# A nanobody against UPF0235 protein D6678_06625

The target, UPF0235 protein D6678_06625 from a Zetaproteobacteria bacterium: MVALSEGKDGVYVHVHAQPGARRVAVCGVHGDAIKVSIREAAEGGKANAAIIRLFSELLDVPKRDIDLVSGKGSRRKRLFIRGESRMLVPALMRMVDEA

The starting nanobody: QVQLVESGGGLVQAGGSLRLSCAASGRTISDYAVGWFRQAPGKEREIVGAIMSKSDSAYYADSVRGRVTISRDYAQNTVYLQMNSLKPEDTAVYYCAAIPRGSIRVSRRGGLDFYWGQGTQVTVSS

The predicted pose of the binder on its target:
Amino acid sequence: MVALSEGKDGVYVHVHAQPGARRVAVCGVHGDAIKVSIREAAEGGKANAAIIRLFSELLDVPKRDIDLVSGKGSRRKRLFIRGESRMLVPALMRMVDEA
Amino acid sequence: QVQLVESGGGLVQAGGSLRLSCAASGRTISDYAVGWFRQAPGKEREIVGAIMSKSDSAYYADSVRGRVTISRDYAQNTVYLQMNSLKPEDTAVYYCAAIPRGSIRVSRRGGLDFYWGQGTQVTVSS
């Protein structure tokens, strides 16, 4: 089960990152996290920015509304995405279904 | 287009249980993630939970977590919401929605073009 949880004015989601991949994509789930691949190497700053950009583009949410709240140096990361859960939860689930 | 009809609502005492059904026609419901939503008088529609199209993985809102279960019956082309330990604050019109494939614009007005049912009333008395 992908771990989505409610926060004040947004949704928390866990992400499992695969750096150094050939493609930037959502790859399904890894445990309770959304599994993503990114081209950037495991250097935390570049990989973290790529993840925020990917979710910003897929959800059509400004980058400023997406925070990396934990896991900056880890493959397992936690994002906070500002917005209504009645919209964000279905969008995040669709993202995984289409992977 | 998929058409959805909710049923199973009614009056129940607090602590009781109800199973809501979301029967689909026109399309196979298994092609869609399905969300359950509710709207109490004077409040905005809120998500109760949702089940993925390609697995039986489900999300549940904090307000109902541990008390509800979403499941599919592929043979009946139906999605269920089992609600247990009902509370008066669960009183609402309950809607199911099929979440369409393709781009969803979360930040836009009306942002999600779900296929909605007409709703079923759940009333929980004290």

The nanobody sits on the target's C-terminal helical stretch, roughly Arg86 to Glu98, and reaches across to the N-terminal strand at Leu4 and Glu6. CDR2, CDR3 and part of the framework all make contact. Numbering is sequential along each chain, not by an antibody scheme, and every mutation is in the binder.

All structures and effects on binding here are computed, and none is measured at the bench. Each trial is compared with the parent, the best design up to that point.

## CDR3 near target Met87 and Asp60

Trial 1, S107D/G111N, is classed as neutral for predicted affinity. Binder Ser107 has no steady target contact, and neither does the aspartate. Gly111 only grazes target Met87, and the asparagine holds no lasting contact. Binder Ile104 picks up target Pro90, but to no clear benefit, so the starting design remains the parent.

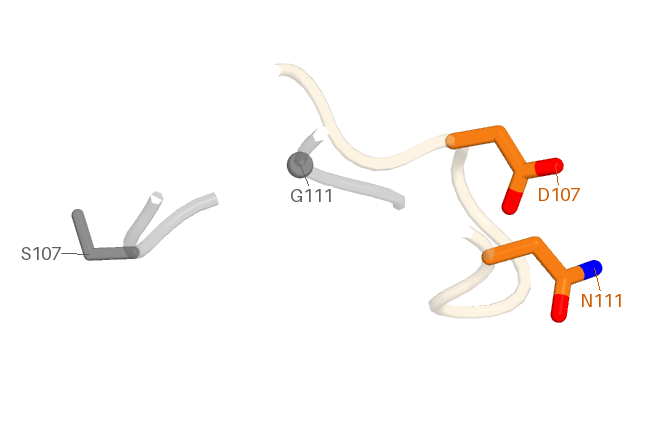
S107D/G111N, with old side chains in gray and new ones in orange; target residues, blue in these close-ups, are too distant to be drawn here. The close-ups each come from a single predicted structure, whose polar contacts are dashed; a bond that most other predictions lack is treated as absent in the text.

With R105S in place for trial 2, predicted binding stays about level. The binder's arginine only brushes target Asp60, and the serine brushes target Leu58 instead. Without a firm salt bridge there is presumably little to lose, and the parent stands.

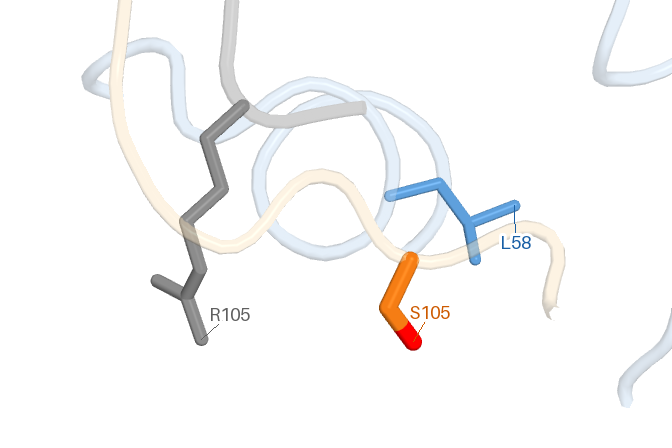
R105S beside target Leu58.

## From the N-terminal strand to the helix

The prediction for Y59V, trial 3, is a large loss. Binder Tyr59, in CDR2, packs against target Leu4 and Val89 and hydrogen-bonds to Glu6, bridging strand and helix. With valine, no reliable pose emerges. A short branched side chain probably cannot span that gap, and it has no hydroxyl to offer. Tyrosine stays.

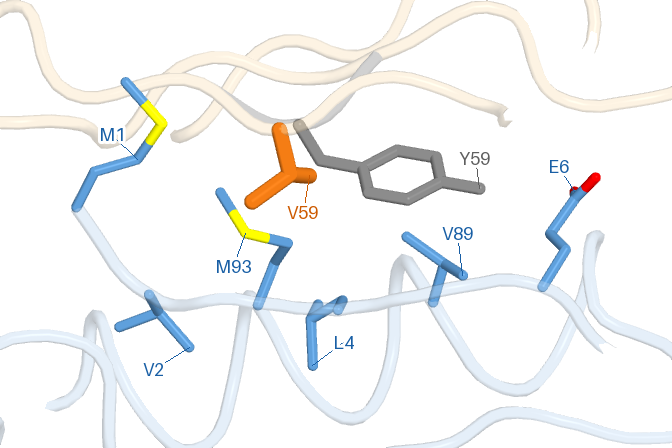
Y59V with target Leu4, Glu6, Val89 and Met93.

Trial 4, M52G/R108P, is predicted to enhance affinity. Binder Arg108 barely reaches target Asp60, whereas the proline packs against a hydrophobic group of target residues, Leu59, Val61, Met87 and Leu88. In CDR2, Gly52 gives up most of the methionine's packing on target Met93, Val96 and Asp97. Nearby, binder Asp56 gains packing on target Met1 and a backbone hydrogen bond with Val2, and Ser57 moves from Met1 to Val2.

Binder Ile47 loses target Pro90, and Lys54 loses a bond to the target's Asp97 backbone. The new nonpolar contact may help, as may a resettled CDR2, but the two mutations cannot be separated. Both are carried into the new parent.

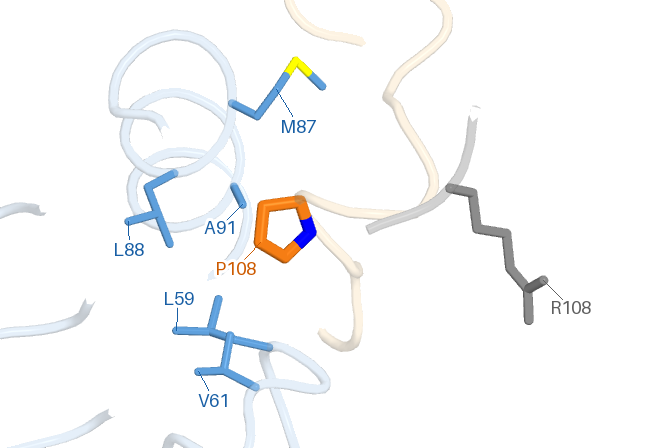
R108P with target Leu59, Val61, Met87, Leu88 and Ala91.

## The helix face from Met93 to Glu98

With P100Q, trial 5, predicted binding falls sharply. The binder's backbone hydrogen bond from this position to target Arg94 survives, but contacts further along CDR3 go: Gly102 with target Glu98, Ile104 with target Ala99, and Arg105 with target Leu58. Proline restricts the backbone, so I suspect its job is to shape the loop. It is retained.

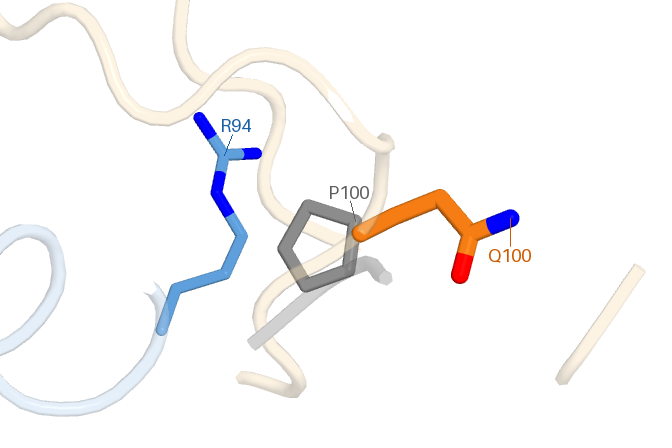
P100Q beside target Arg94.

The call for A50V/S57R in trial 6 is a large predicted loss. Binder Val50 packs on target Met93, as the alanine does. Arg57 gives up the serine's packing on target Val2 and only skims Met1, Met93, Val96 and Asp97. Binder Lys54 loses its backbone bond to target Asp97, and Asp56 lets go of the target's N-terminus. Crowding at 50 or a charge on a largely nonpolar surface could be responsible, and the pair is dropped.

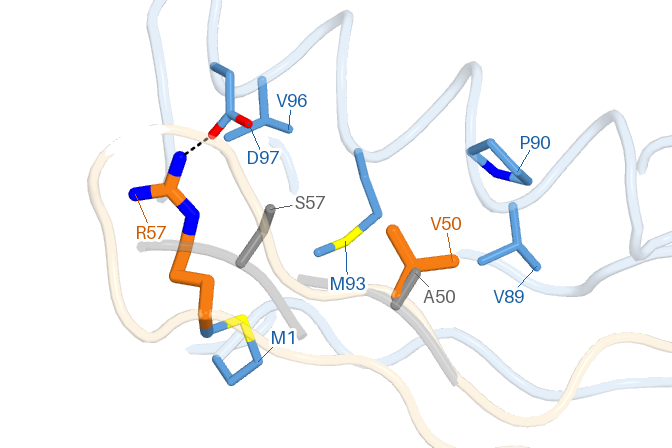
A50V/S57R with target Met1, Val89, Pro90, Met93, Val96 and Asp97.

S55T, trial 7, comes out as affinity-neutral in the model. Both serine and threonine pack on target Val96 and hydrogen-bond to Asp97 through backbone and side chain. The extra methyl group brings contact with target Val29 but no clear gain, so the parent keeps serine.

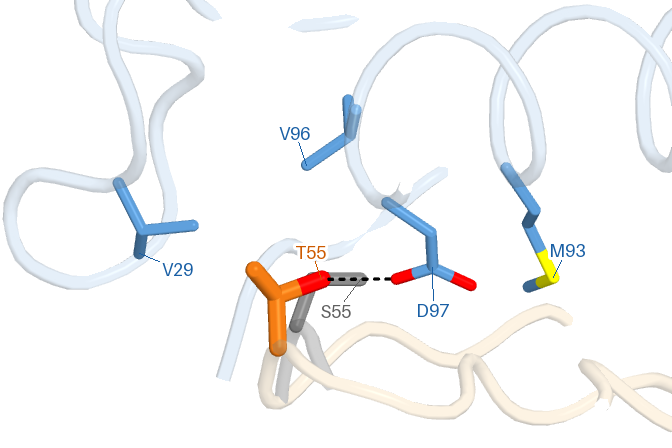
S55T with target Val29, Met93, Val96 and Asp97.

## CDR3 between target Asp60 and Arg94

Once I104M is in place, in trial 8, modelled binding falls. In this parent, binder Ile104 packs against target Val26, Leu58, Met95 and Ala99. Methionine keeps none of that and makes only a backbone hydrogen bond to target Arg94. Binder Pro100 and Ser103 lose their own bonds to that arginine, and Arg101 loses its salt bridge with target Glu98. The stiffer, branched isoleucine seems to seat the loop better, and it stays.

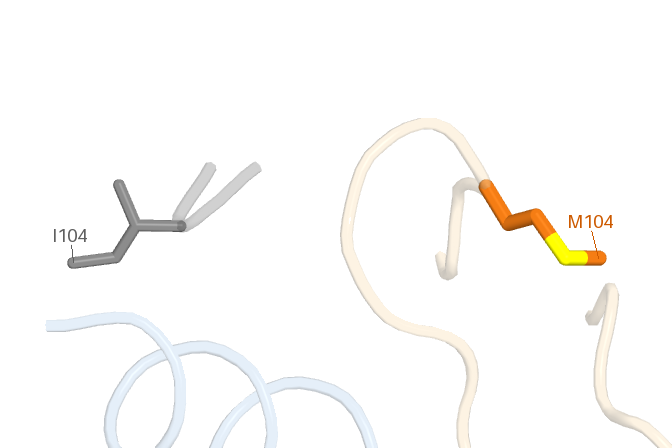
I104M, with no target residue near enough to be drawn.

For R109L/L112D, trial 9, the predicted result is a loss. Binder Arg109 forms a salt bridge with target Asp60, and Leu112 packs on target Pro90, Ala91 and Arg94. Neither replacement holds a steady contact. New salt bridges appear, from binder Arg105 to target Asp60 and binder Asp113 to target Arg94, while the loop loses contacts with target Leu58 and Ala99. The new charge pairs apparently do not make up the difference, and neither mutation is kept.

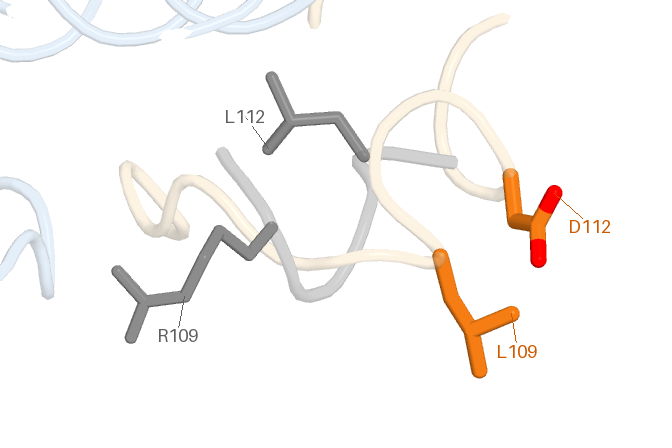
R109L/L112D, with no target residue within drawing range.

## The binder over target Val89, Pro90 and Met93

Trial 10, I51A/Y59N, is classed as strongly affinity-reducing in the prediction. Binder Ile51 hardly contacts target Met93, while Tyr59 lies across target Leu4, Ser5, Glu6 and Val89. The mutant has no dependable pose to inspect. Given Y59V, losing the aromatic ring could be enough, although Ala51 may contribute. The parent is unchanged.

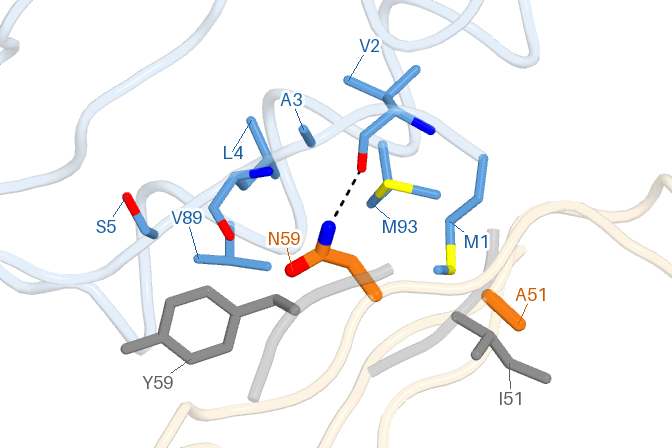
I51A/Y59N with the target's Met1 to Ser5, Val89 and Met93.

With G52I, trial 11, predicted binding drops steeply. Isoleucine packs on target Met93 and Asp97, which glycine scarcely reaches. Binder Ile47 regains target Pro90, and Lys54 bonds to the target backbone at Asp97 and Ala99. However, binder Asp56 and Ser57 lose their contacts at the target's N-terminus, much as things stood with Met52. Bulk here may change how CDR2 sits, so that added local contact is a poor guide. Glycine stays.

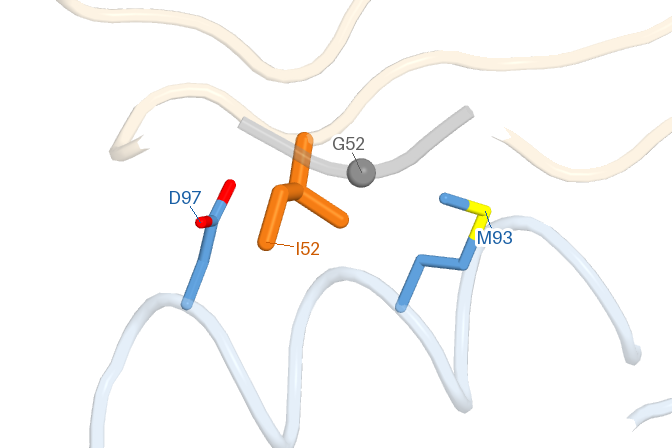
G52I with target Met93 and Asp97.

The computed verdict on I51S/I99M, trial 12, is a large loss. Binder position 51 still only grazes target Met93, and Met99 packs on target Pro90 as the isoleucine does. Binder Arg101 loses target Glu98, and Ile104 loses target Ala99, but these changes hardly explain so large a drop. Ile51 commonly points into a nanobody's core, so disturbed loop support is one possibility. Both isoleucines are retained.

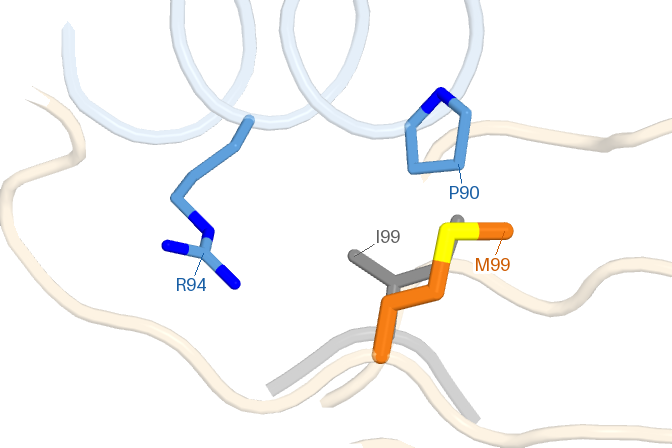
I99M with target Pro90 and Arg94.

## CDR3 beside target Leu59 and Asp60

Trial 13, G102H/P108V, is expected to reduce affinity. Binder Gly102 makes a backbone hydrogen bond to target Glu98, whereas histidine merely brushes target Arg94. Val108 keeps the proline's packing on target Leu59, Val61 and Leu88 and adds a backbone bond with Leu59, but loses Met87. Binder Ile104 and Arg105 also come off target Leu58. Either mutation could reshape the loop, and neither goes forward.

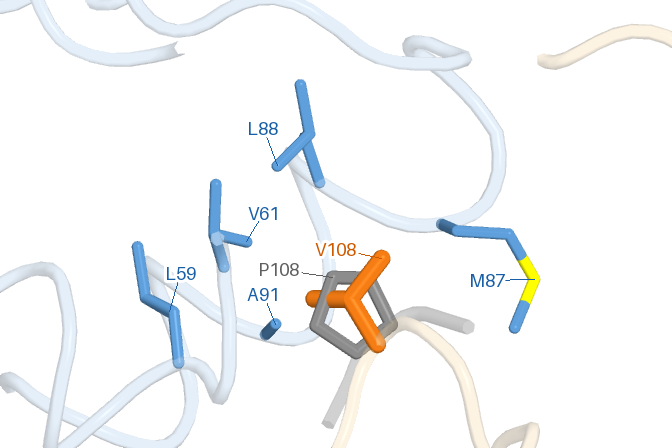
P108V with target Leu59, Val61, Met87, Leu88 and Ala91.

With S107K in trial 14, modelled binding holds about level. In this parent, binder Ser107 packs against target Asp60 and hydrogen-bonds to it. Lysine barely reaches the aspartate despite its complementary charge, and binder Val106 loses target Ala91. As S107D also suggested, the position seems tolerant. The parent is kept.

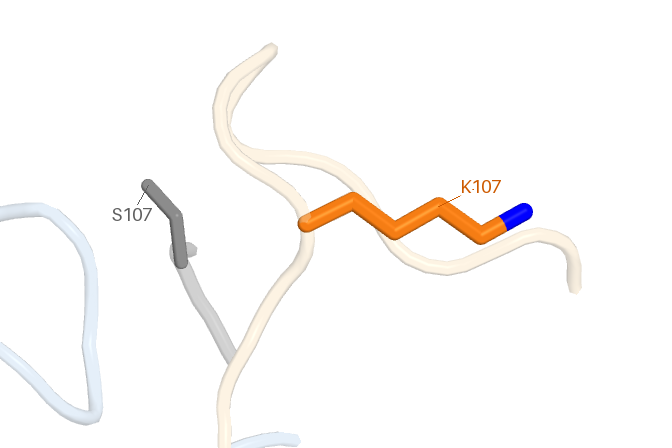
S107K, with no target residue close enough to appear.

## CDR2 around target Met93

The call for A50F, trial 15, is a large loss of predicted binding. Phenylalanine keeps the alanine's contact with target Met93 and adds Pro90. Elsewhere, binder Ala58 loses its backbone bond with target Val2, Tyr59 its packing on target Glu6, and Ser103 its backbone bond to target Arg94. The ring probably wedges the surfaces apart, which would also fit the result with A50V/S57R. Alanine stays.

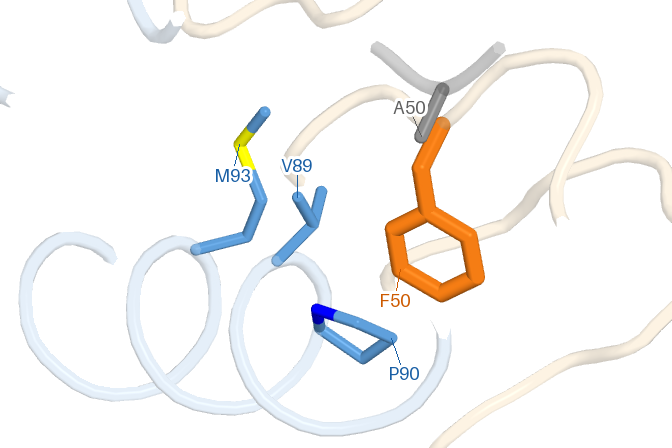
A50F with target Val89, Pro90 and Met93.

Trial 16, S57L, is classed as enhancing predicted affinity. Binder Ser57 packs only on target Val2, whereas leucine packs against target Leu4, Val29, Met93 and Val96, a hydrophobic patch where strands meet the helix. Binder Ile104 also gains target Ala91 and Arg94. Binder Asp56 and Ala58 lose their contacts with the target's first residues, so those appear dispensable when this patch is filled. Leucine suits it in a way that a small polar serine or a charged arginine presumably cannot, and this design becomes the parent.

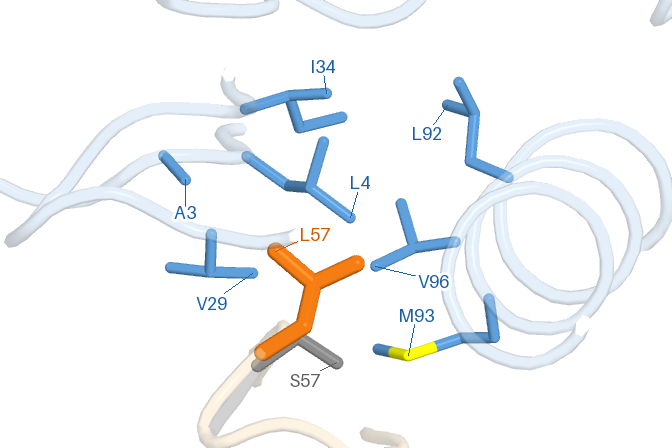
S57L with target Leu4, Val29, Ile34, Leu92, Met93 and Val96.

## The resulting complex

The best design overall carries M52G/S57L/R108P: QVQLVESGGGLVQAGGSLRLSCAASGRTISDYAVGWFRQAPGKEREIVGAIGSKSDLAYYADSVRGRVTISRDYAQNTVYLQMNSLKPEDTAVYYCAAIPRGSIRVSPRGGLDFYWGQGTQVTVSS

It is predicted to bind far better than the starting nanobody, and its interface is modelled with confidence. Pro108's packing around target Leu59 is not among the contacts of this final model, so the exact placement of CDR3 is less certain than any single pose suggests.

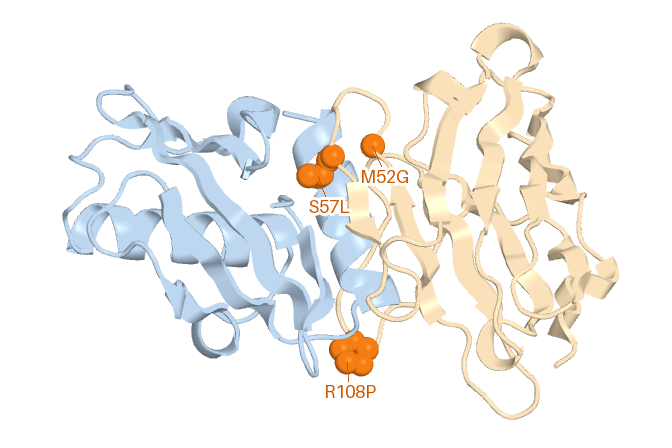
The final complex, with the target in pale blue, the binder in pale orange and the side chains changed by M52G/S57L/R108P as orange spheres.

## What this target wants

The predictions favor nonpolar packing across the helix and neighboring strands. In CDR2, that means leucine at binder position 57 for target Leu4, Val29, Met93 and Val96, and tyrosine at 59 to bridge target Leu4, Glu6 and Val89. They favor small residues facing target Met93, alanine at 50 and glycine at 52. Binder Ser53 and Lys54 supply hydrogen bonds to target Asp97, while framework Phe37, Glu44, Arg45 and Ile47 surround target Arg86.

In CDR3, the models prefer proline at 100, probably for loop shape, and isoleucine at 104 against the helix. Binder Ile51, Ile99, Gly102, Pro108, Arg109 and Leu112 are worth keeping, though each was changed only as part of a pair. Positions 55, 105 and 107 tolerate the substitutions tried.

The changes to avoid, on these predictions, are bulk at 50 or 52, loss of the ring at 59, and more flexible replacements at 100 or 104. Added contacts at a mutated residue are not enough when the surrounding loop loses its fit.